The starting design was a 68-residue minibinder modelled against a thioesterase, or possibly one domain of it, from an unclassified Flavobacteriales bacterium.

Starting binder: DVAAAPTITLTRDGDDLSGVFTPEKESPDPDIAPFTPEKIDDAIAAAVEMNRFWLSLTEGDEDDPLDN

Target: MFKFHLFLLAKLPSAFFAGVRLKSISDNACSSTIKHRWINQNPFGSIYFAVLAMSAELTTGTLVLQKIRNSKQPISMLVTQQKGTFLKKAKGKITFTCSDGKIIDNALQNTIASSEGQTFWMESVGKDEQNETVAIFNFEWSIKLKTQQTNNQIDI

All structures and binding effects described here were predicted in silico, not measured.

The binder's first strand paired with a target strand, its Ile8, Leu10 and Arg12 forming backbone hydrogen bonds with the target's Gly84, Gln82 and Thr80. Its helix laid Met50, Phe53 and Trp54 against a largely hydrophobic face that included the target's Leu12, Met54 and Trp141. Binder loops reached the target's Phe86 to Lys88 on one side and Phe4 and Phe7 on the other. Each design was made from, and compared with, the best so far, called the incumbent. Edited positions always belong to the binder, and the residues they contact to the target.

The first design carried Ile32Phe, at a loop position resting on the target's Phe86, Leu87 and Lys88. Per the model, it probably left affinity unchanged. The ring kept Phe86 and Lys88 but lost Leu87, while binder Asp31 gained a salt bridge with Lys89, changes that may have offset each other.

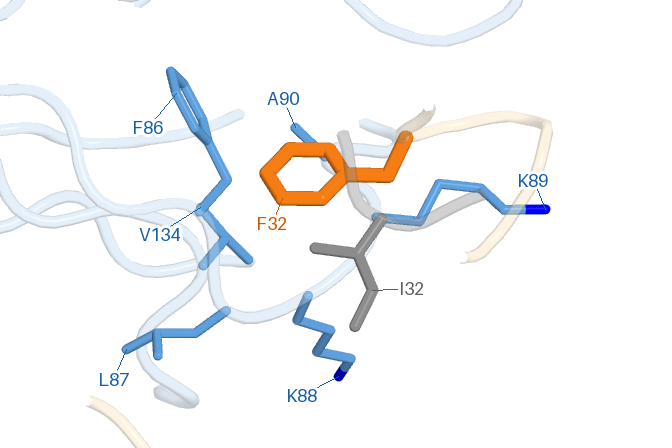
Ile32Phe beside the target's Phe86 to Lys89, with the old side chain gray, the new one orange and target residues blue. Throughout, dashed lines are the polar contacts of just the one model drawn; the discussion ignores those that don't recur across predictions.

Leu10Thr and Glu49Asp changed a strand residue lying against Gln82 and a helix residue hydrogen-bonded to Ser14. The variant was predicted to lose much of its affinity. It could not be placed reliably on the target. Threonine offers less hydrophobic surface and aspartate suits helices poorly, so either could have been responsible.

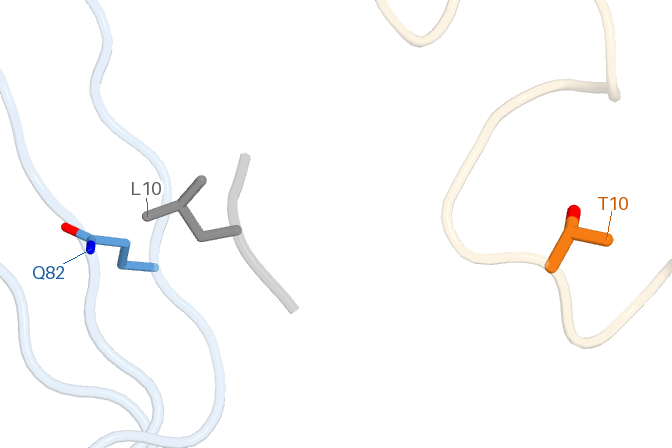
Leu10Thr near the target's Gln82, with the variant laid onto the earlier pose.

Met50Val altered a helix residue contacting Leu12, Met54 and Glu57, and Asp63Ile a loop residue against Phe7. The binder bearing both underperformed the incumbent in the prediction. Val50 kept the same partners, Ile63 only grazed Phe7 and Arg69, and binder Pro65 left Phe4. Valine's weak helix preference or a loosened tail could account for this.

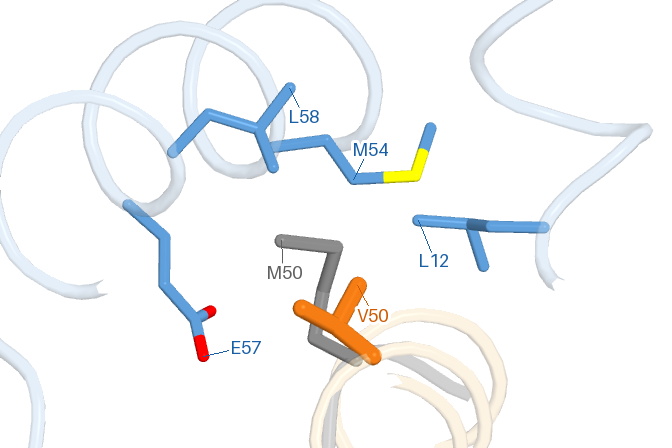
Met50Val among the target's Leu12, Met54, Glu57 and Leu58.

Pro28Val changed a loop residue with no lasting target contact, and Leu57Ile a helix residue against Phe7 and Leu65. Checked in silico, the pair looked neutral. Val28 remained unengaged and Ile57 kept only Leu65. Binder Leu55 gained Leu78, but backbone bonds to Gly84 and Phe86 disappeared, at no evident net cost.

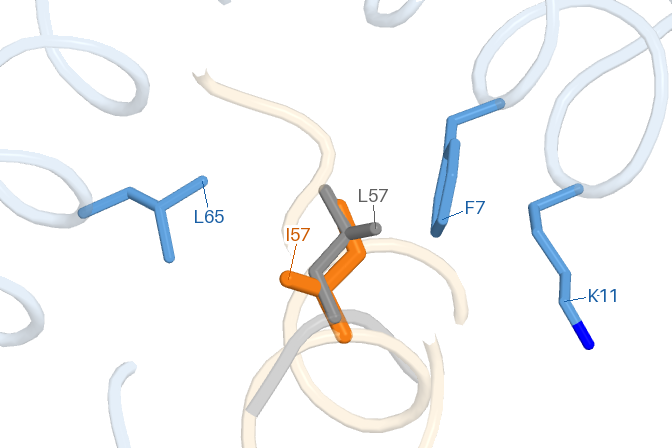
Leu57Ile with the target's Phe7, Lys11 and Leu65.

Pro6Lys and Leu10Lys replaced residues whose backbones bonded to Phe86 and Gln82. Per the model, they probably lowered affinity sharply, and no reliable binding mode emerged. Lysine can make the same backbone bonds, so the fault more likely lay in lost proline rigidity, lost leucine packing or the added charge.

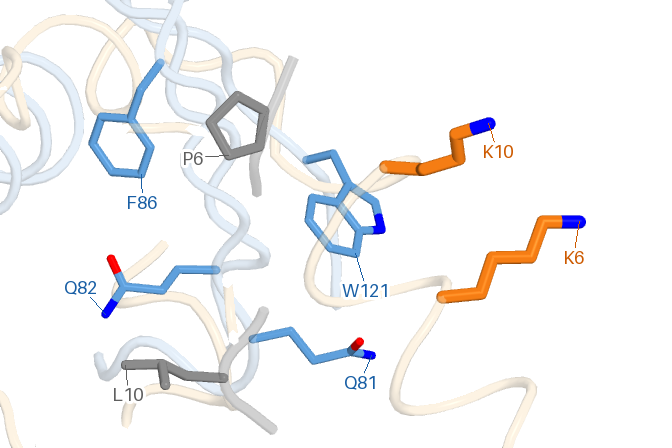
Pro6Lys and Leu10Lys near the target's Gln82 and Phe86, with the variant laid onto the earlier pose.

The next design combined Ile32Leu and Leu57Ile, at positions already described, with the helix edits Lys39Ala and Asn51Asp. Lys39 had lain on Phe49, while Asn51 had contacted Leu78 and bonded to the Val79 backbone. The variant gained predicted affinity and became the incumbent. Leu32 kept its predecessor's partners, Ala39 scarcely reached Phe49, and Asp51 sat near the like-charged Glu57. Ile57 touched Leu65 and bonded through its backbone to Arg69, while binder Arg12 took over bonding to Val79 and binder Ala46 met Ala50. These gains perhaps outweighed the repulsion, though no single edit could be credited.

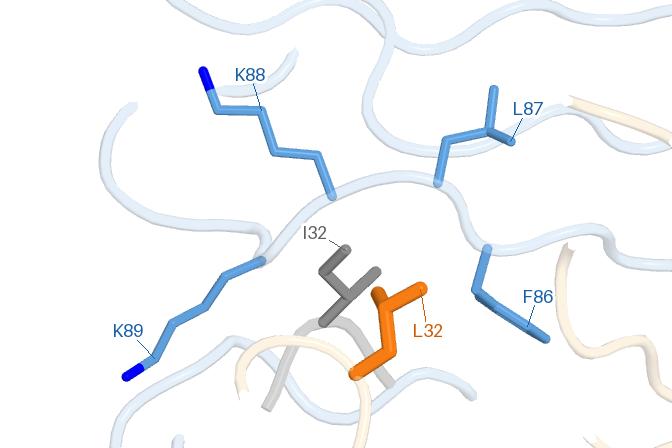
Ile32Leu against the target's Phe86 to Lys89.

Leu10Phe enlarged the strand residue lying against Gln82. In the model, this binder underperformed the incumbent. Phe10 kept both the packing and the backbone bond, but binder Val2 left Leu87 and binder Ala46 left Ala50. The larger ring may have nudged the binder out of position.

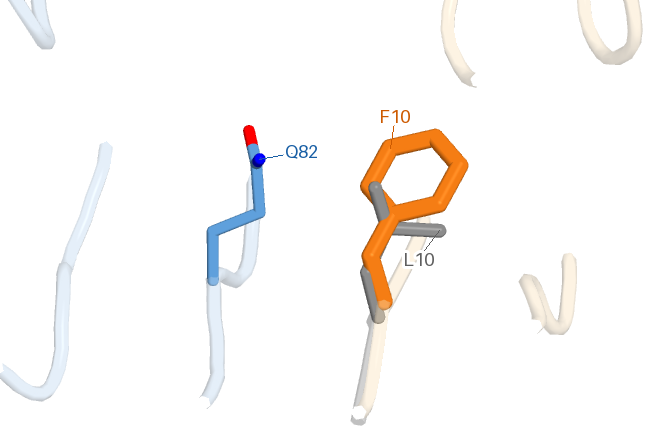
Leu10Phe beside the target's Gln82.

Thr9Met, Arg12Gly, Leu32Gly and Ile57Leu came together. Thr9 had only brushed Gln82 and Lys83, whereas Arg12 engaged Leu78 to Thr80, Leu32 covered Phe86 to Lys88, and Ile57 met Leu65 and Arg69. In silico, the set looked like a large downgrade, with no dependable pose. The glycines were the likeliest cause, since they removed interface side chains and made the backbone more flexible.

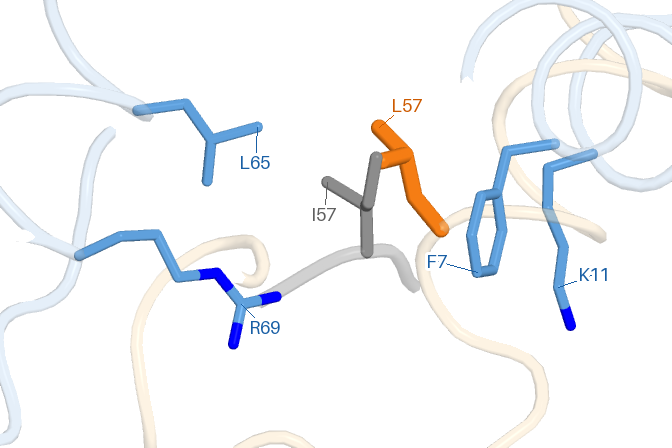
Ile57Leu near the target's Phe7, Leu65 and Arg69, with the variant laid onto the earlier pose.

Glu49Phe replaced the partner of Ser14, and Asp51Asn removed the charge near Glu57. Per the model, the pair probably lowered affinity. Phe49 only skimmed Leu12 and Ser14, and Asn51 regained Leu78 and Val79 while binder Arg12 lost its Val79 bond. A poorly buried ring or that exchange of partners may have been the cost.

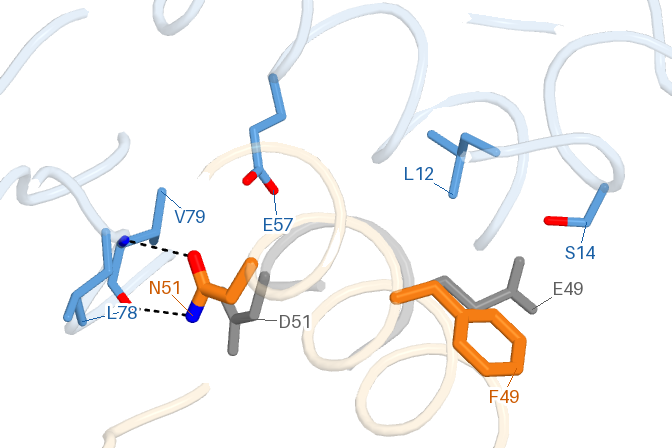
Glu49Phe and Asp51Asn with the target's Leu12, Ser14, Glu57, Leu78 and Val79.

Asp64Trp and Leu66Met altered the tail, where Asp64 bonded through its backbone to Lys3 and Leu66 touched Leu65 and Gln66. The variant kept its predicted affinity. Trp64 spread over Phe4, Phe7, Leu65 and Arg69, and Met66 moved to Phe4, but binder Ile57 lost its bond to Arg69. Extra contact in a presumably mobile tail seemed to count for little.

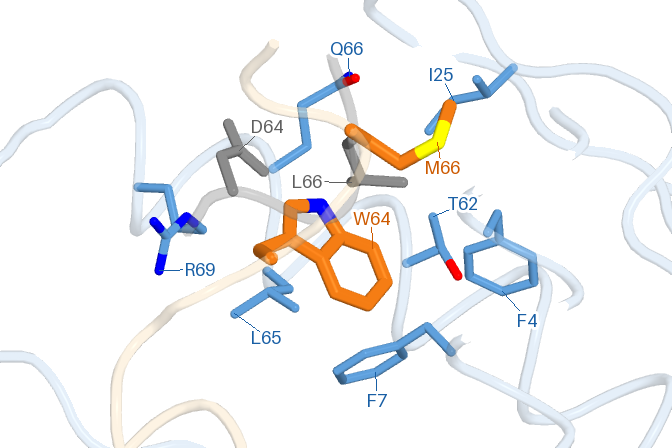
Asp64Trp and Leu66Met near the target's Phe4, Phe7, Leu65 and Arg69.

Asp1Ser changed a terminal residue that grazed Leu87, and Ala33Pro a loop residue with no persistent contact. The binder bearing both outperformed the incumbent in the model and replaced it. Ser1 stayed clear of the target, but Pro33 settled on Tyr48 and Phe49. Binder Pro28 reached Leu87 and binder Asp29 engaged Lys88 and Lys89, although some contacts elsewhere lapsed. Proline stacks well on aromatic rings and may also have stiffened the loop, but it was not tested alone.

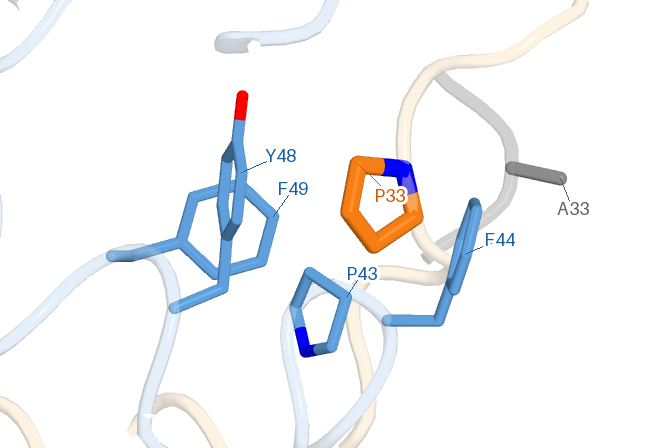
Ala33Pro by the target's Pro43, Tyr48 and Phe49, with the old binder laid onto the new pose.

Ile8Pro changed a strand residue that touched Phe49 and Phe86 and paired with Gly84, while Asp29Pro changed the loop's link to Lys88 and Lys89. Checked in silico, they looked like a severe downgrade, leaving no credible pose. Proline lacks an amide hydrogen, so at position 8 it probably disrupted strand pairing, though the loop edit may have contributed.

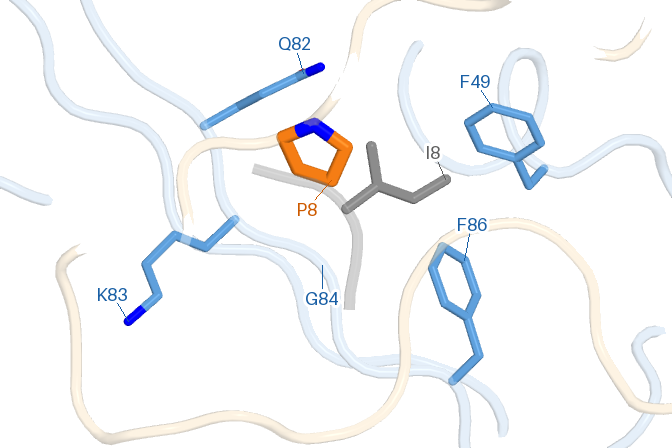
Ile8Pro near the target's Phe49, Gly84 and Phe86.

Glu49Arg reversed the charge of the helix residue bonded to Ser14. Per the model, it probably boosted affinity, and it was carried forward. Arg49 made only glancing contact with Leu12 and Ser14, so the contacts did not explain the gain. Arginine suits helices and may have eased repulsion within this very acidic binder.

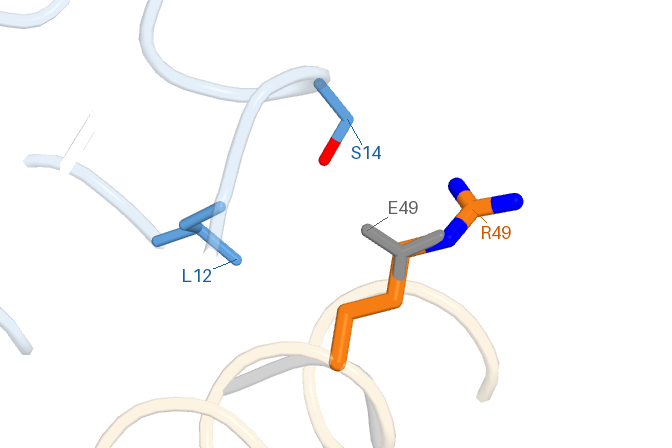
Glu49Arg near the target's Leu12 and Ser14.

Leu17Ile changed a second-strand residue with no regular target contact, and Pro28Val was revisited with the proline now resting on Leu87. The variant gained predicted affinity and became the incumbent. Ile17 stayed out of the interface, Val28 kept Leu87 and binder Ala5 joined it there, while binder Leu66 left Thr62. Better cover of Leu87 or better packing within the binder could each have helped.

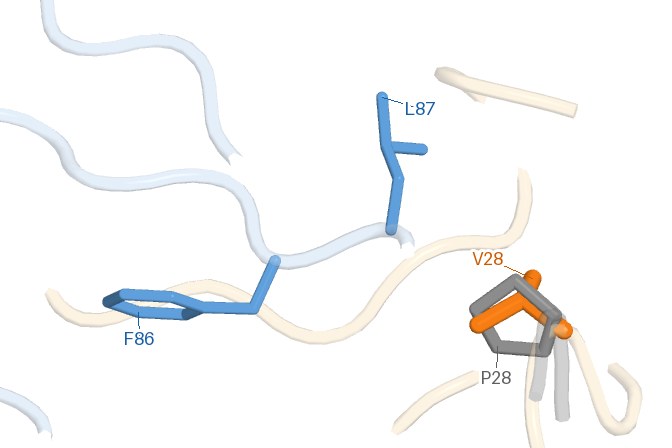
Pro28Val beside the target's Phe86 and Leu87.

Asp31Asn and Asp67Glu changed loop residues that lay on Lys89 and brushed Lys3, respectively. This binder was predicted to perform like the incumbent. Both contacts persisted, although binder Pro33 left Pro43, suggesting that the charge at position 31 mattered little.

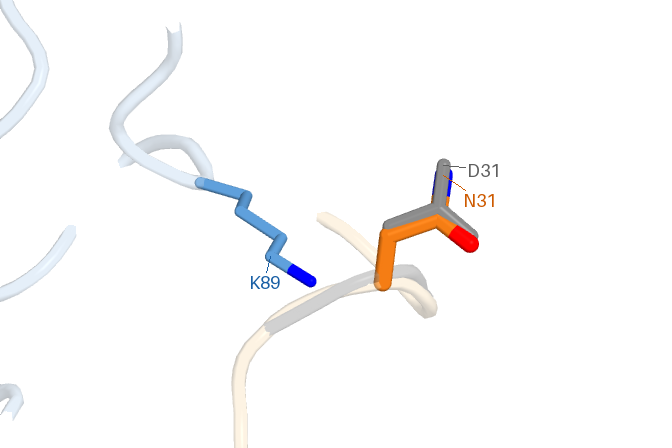
Asp31Asn beside the target's Lys89.

Thr11Arg, Ser56Gly, Ile57Leu and Asp67Asn were combined. Ile57 had engaged Phe7, Leu65 and Arg69, while Thr11 only grazed Thr80 and Gln81, Ser56 Phe7 and Lys11, and Asp67 Lys3. In silico, the set made no clear difference. Arg11 bonded to Gln81 and Leu57 kept the same partners, but Gly56 and Asn67 held no contact, binder Phe53 left Phe7, and Pro33 again left Pro43. Small gains and losses may have cancelled.

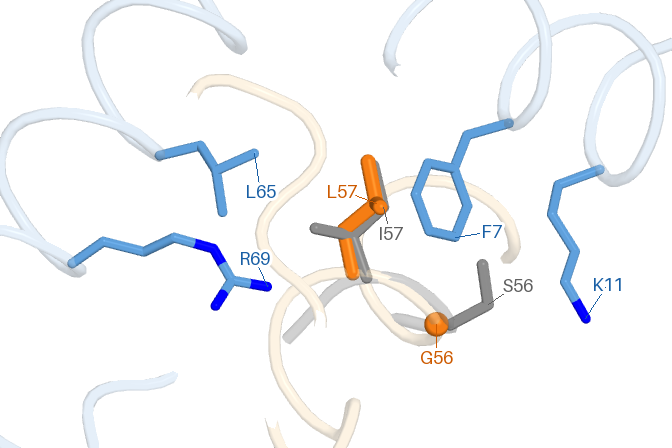
Ser56Gly and Ile57Leu near the target's Phe7, Lys11, Leu65 and Arg69.

Asp42Asn neutralised a helix residue that bonded to Ser46 and touched Ile47. Per the model, it probably did not alter affinity. Asn42 bonded to both the side chain and the backbone of Ser46, while contact with Ile47 and that of binder Pro33 with Pro43 lapsed. Serine can pair with either an acid or an amide, which would explain the tolerance.

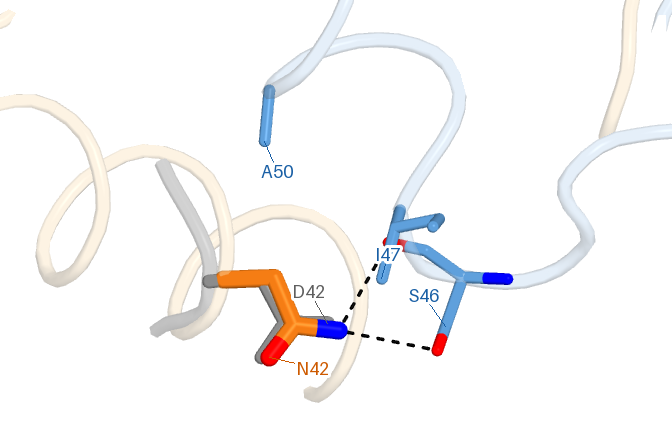
Asp42Asn with the target's Ser46, Ile47 and Ala50.

Val2Asp and Val28Gly replaced loop valines that both rested on Leu87. The variant suffered a large loss of predicted affinity. Neither new residue held on to the target, and binder Pro33 left Pro43. A carboxylate and a glycine are poor partners for leucine, so uncovering Leu87 was the likely cause.

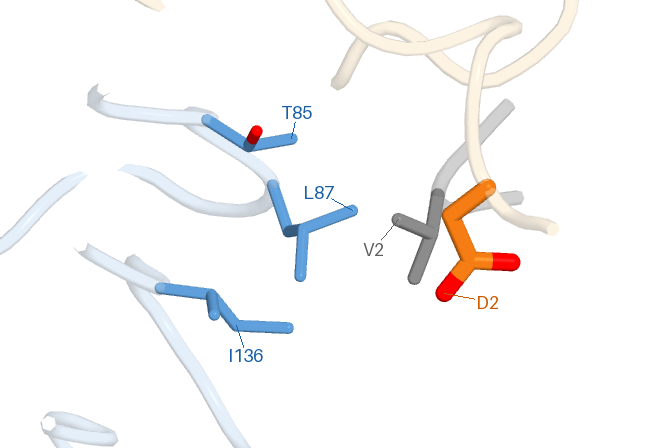
Val2Asp near the target's Thr85, Leu87 and Ile136.

The best design overall carried Asp1Ser, Leu17Ile, Pro28Val, Ile32Leu, Ala33Pro, Lys39Ala, Glu49Arg, Asn51Asp and Leu57Ile. It was predicted to bind far better than the start, through a confidently modelled interface.

Final binder: SVAAAPTITLTRDGDDISGVFTPEKESVDPDLPPFTPEAIDDAIAAAVRMDRFWLSITEGDEDDPLDN

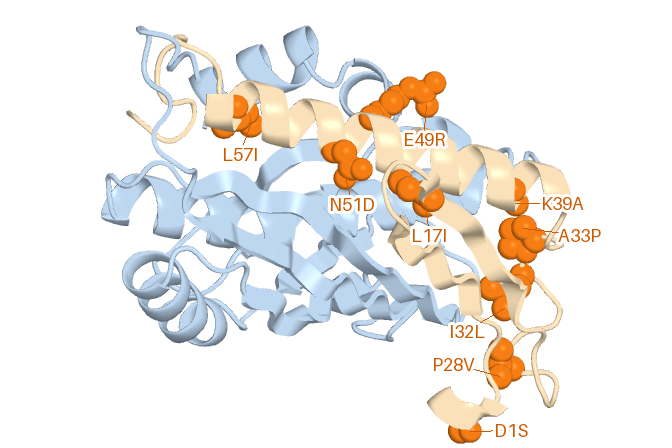
The final complex, with the target pale blue, the binder pale orange and side chains differing from the start as orange spheres.

For this target, the predictions favored an unbroken binder strand along the target's Thr80 to Phe86, with Ile8, Leu10 and Arg12 retained. They favored nonpolar loop residues, with valines at binder positions 2 and 28 on Leu87, leucine at 32 on Phe86, and proline at 33 on Tyr48 and Phe49. The binder helix presented Met50, Phe53, Trp54 and an aliphatic residue at 57 to the hydrophobic face, although Phe53 and Trp54 were never varied. Arginine was preferred to glutamate at 49, and an acid or amide served at 31 and 42. Extra bulk in the tail brought no predicted benefit. The changes to avoid were phenylalanine at 10 and, judging from combined edits, threonine or lysine there, proline in the pairing strand, and glycine or charge in place of the nonpolar residues around the target's Phe86 and Leu87.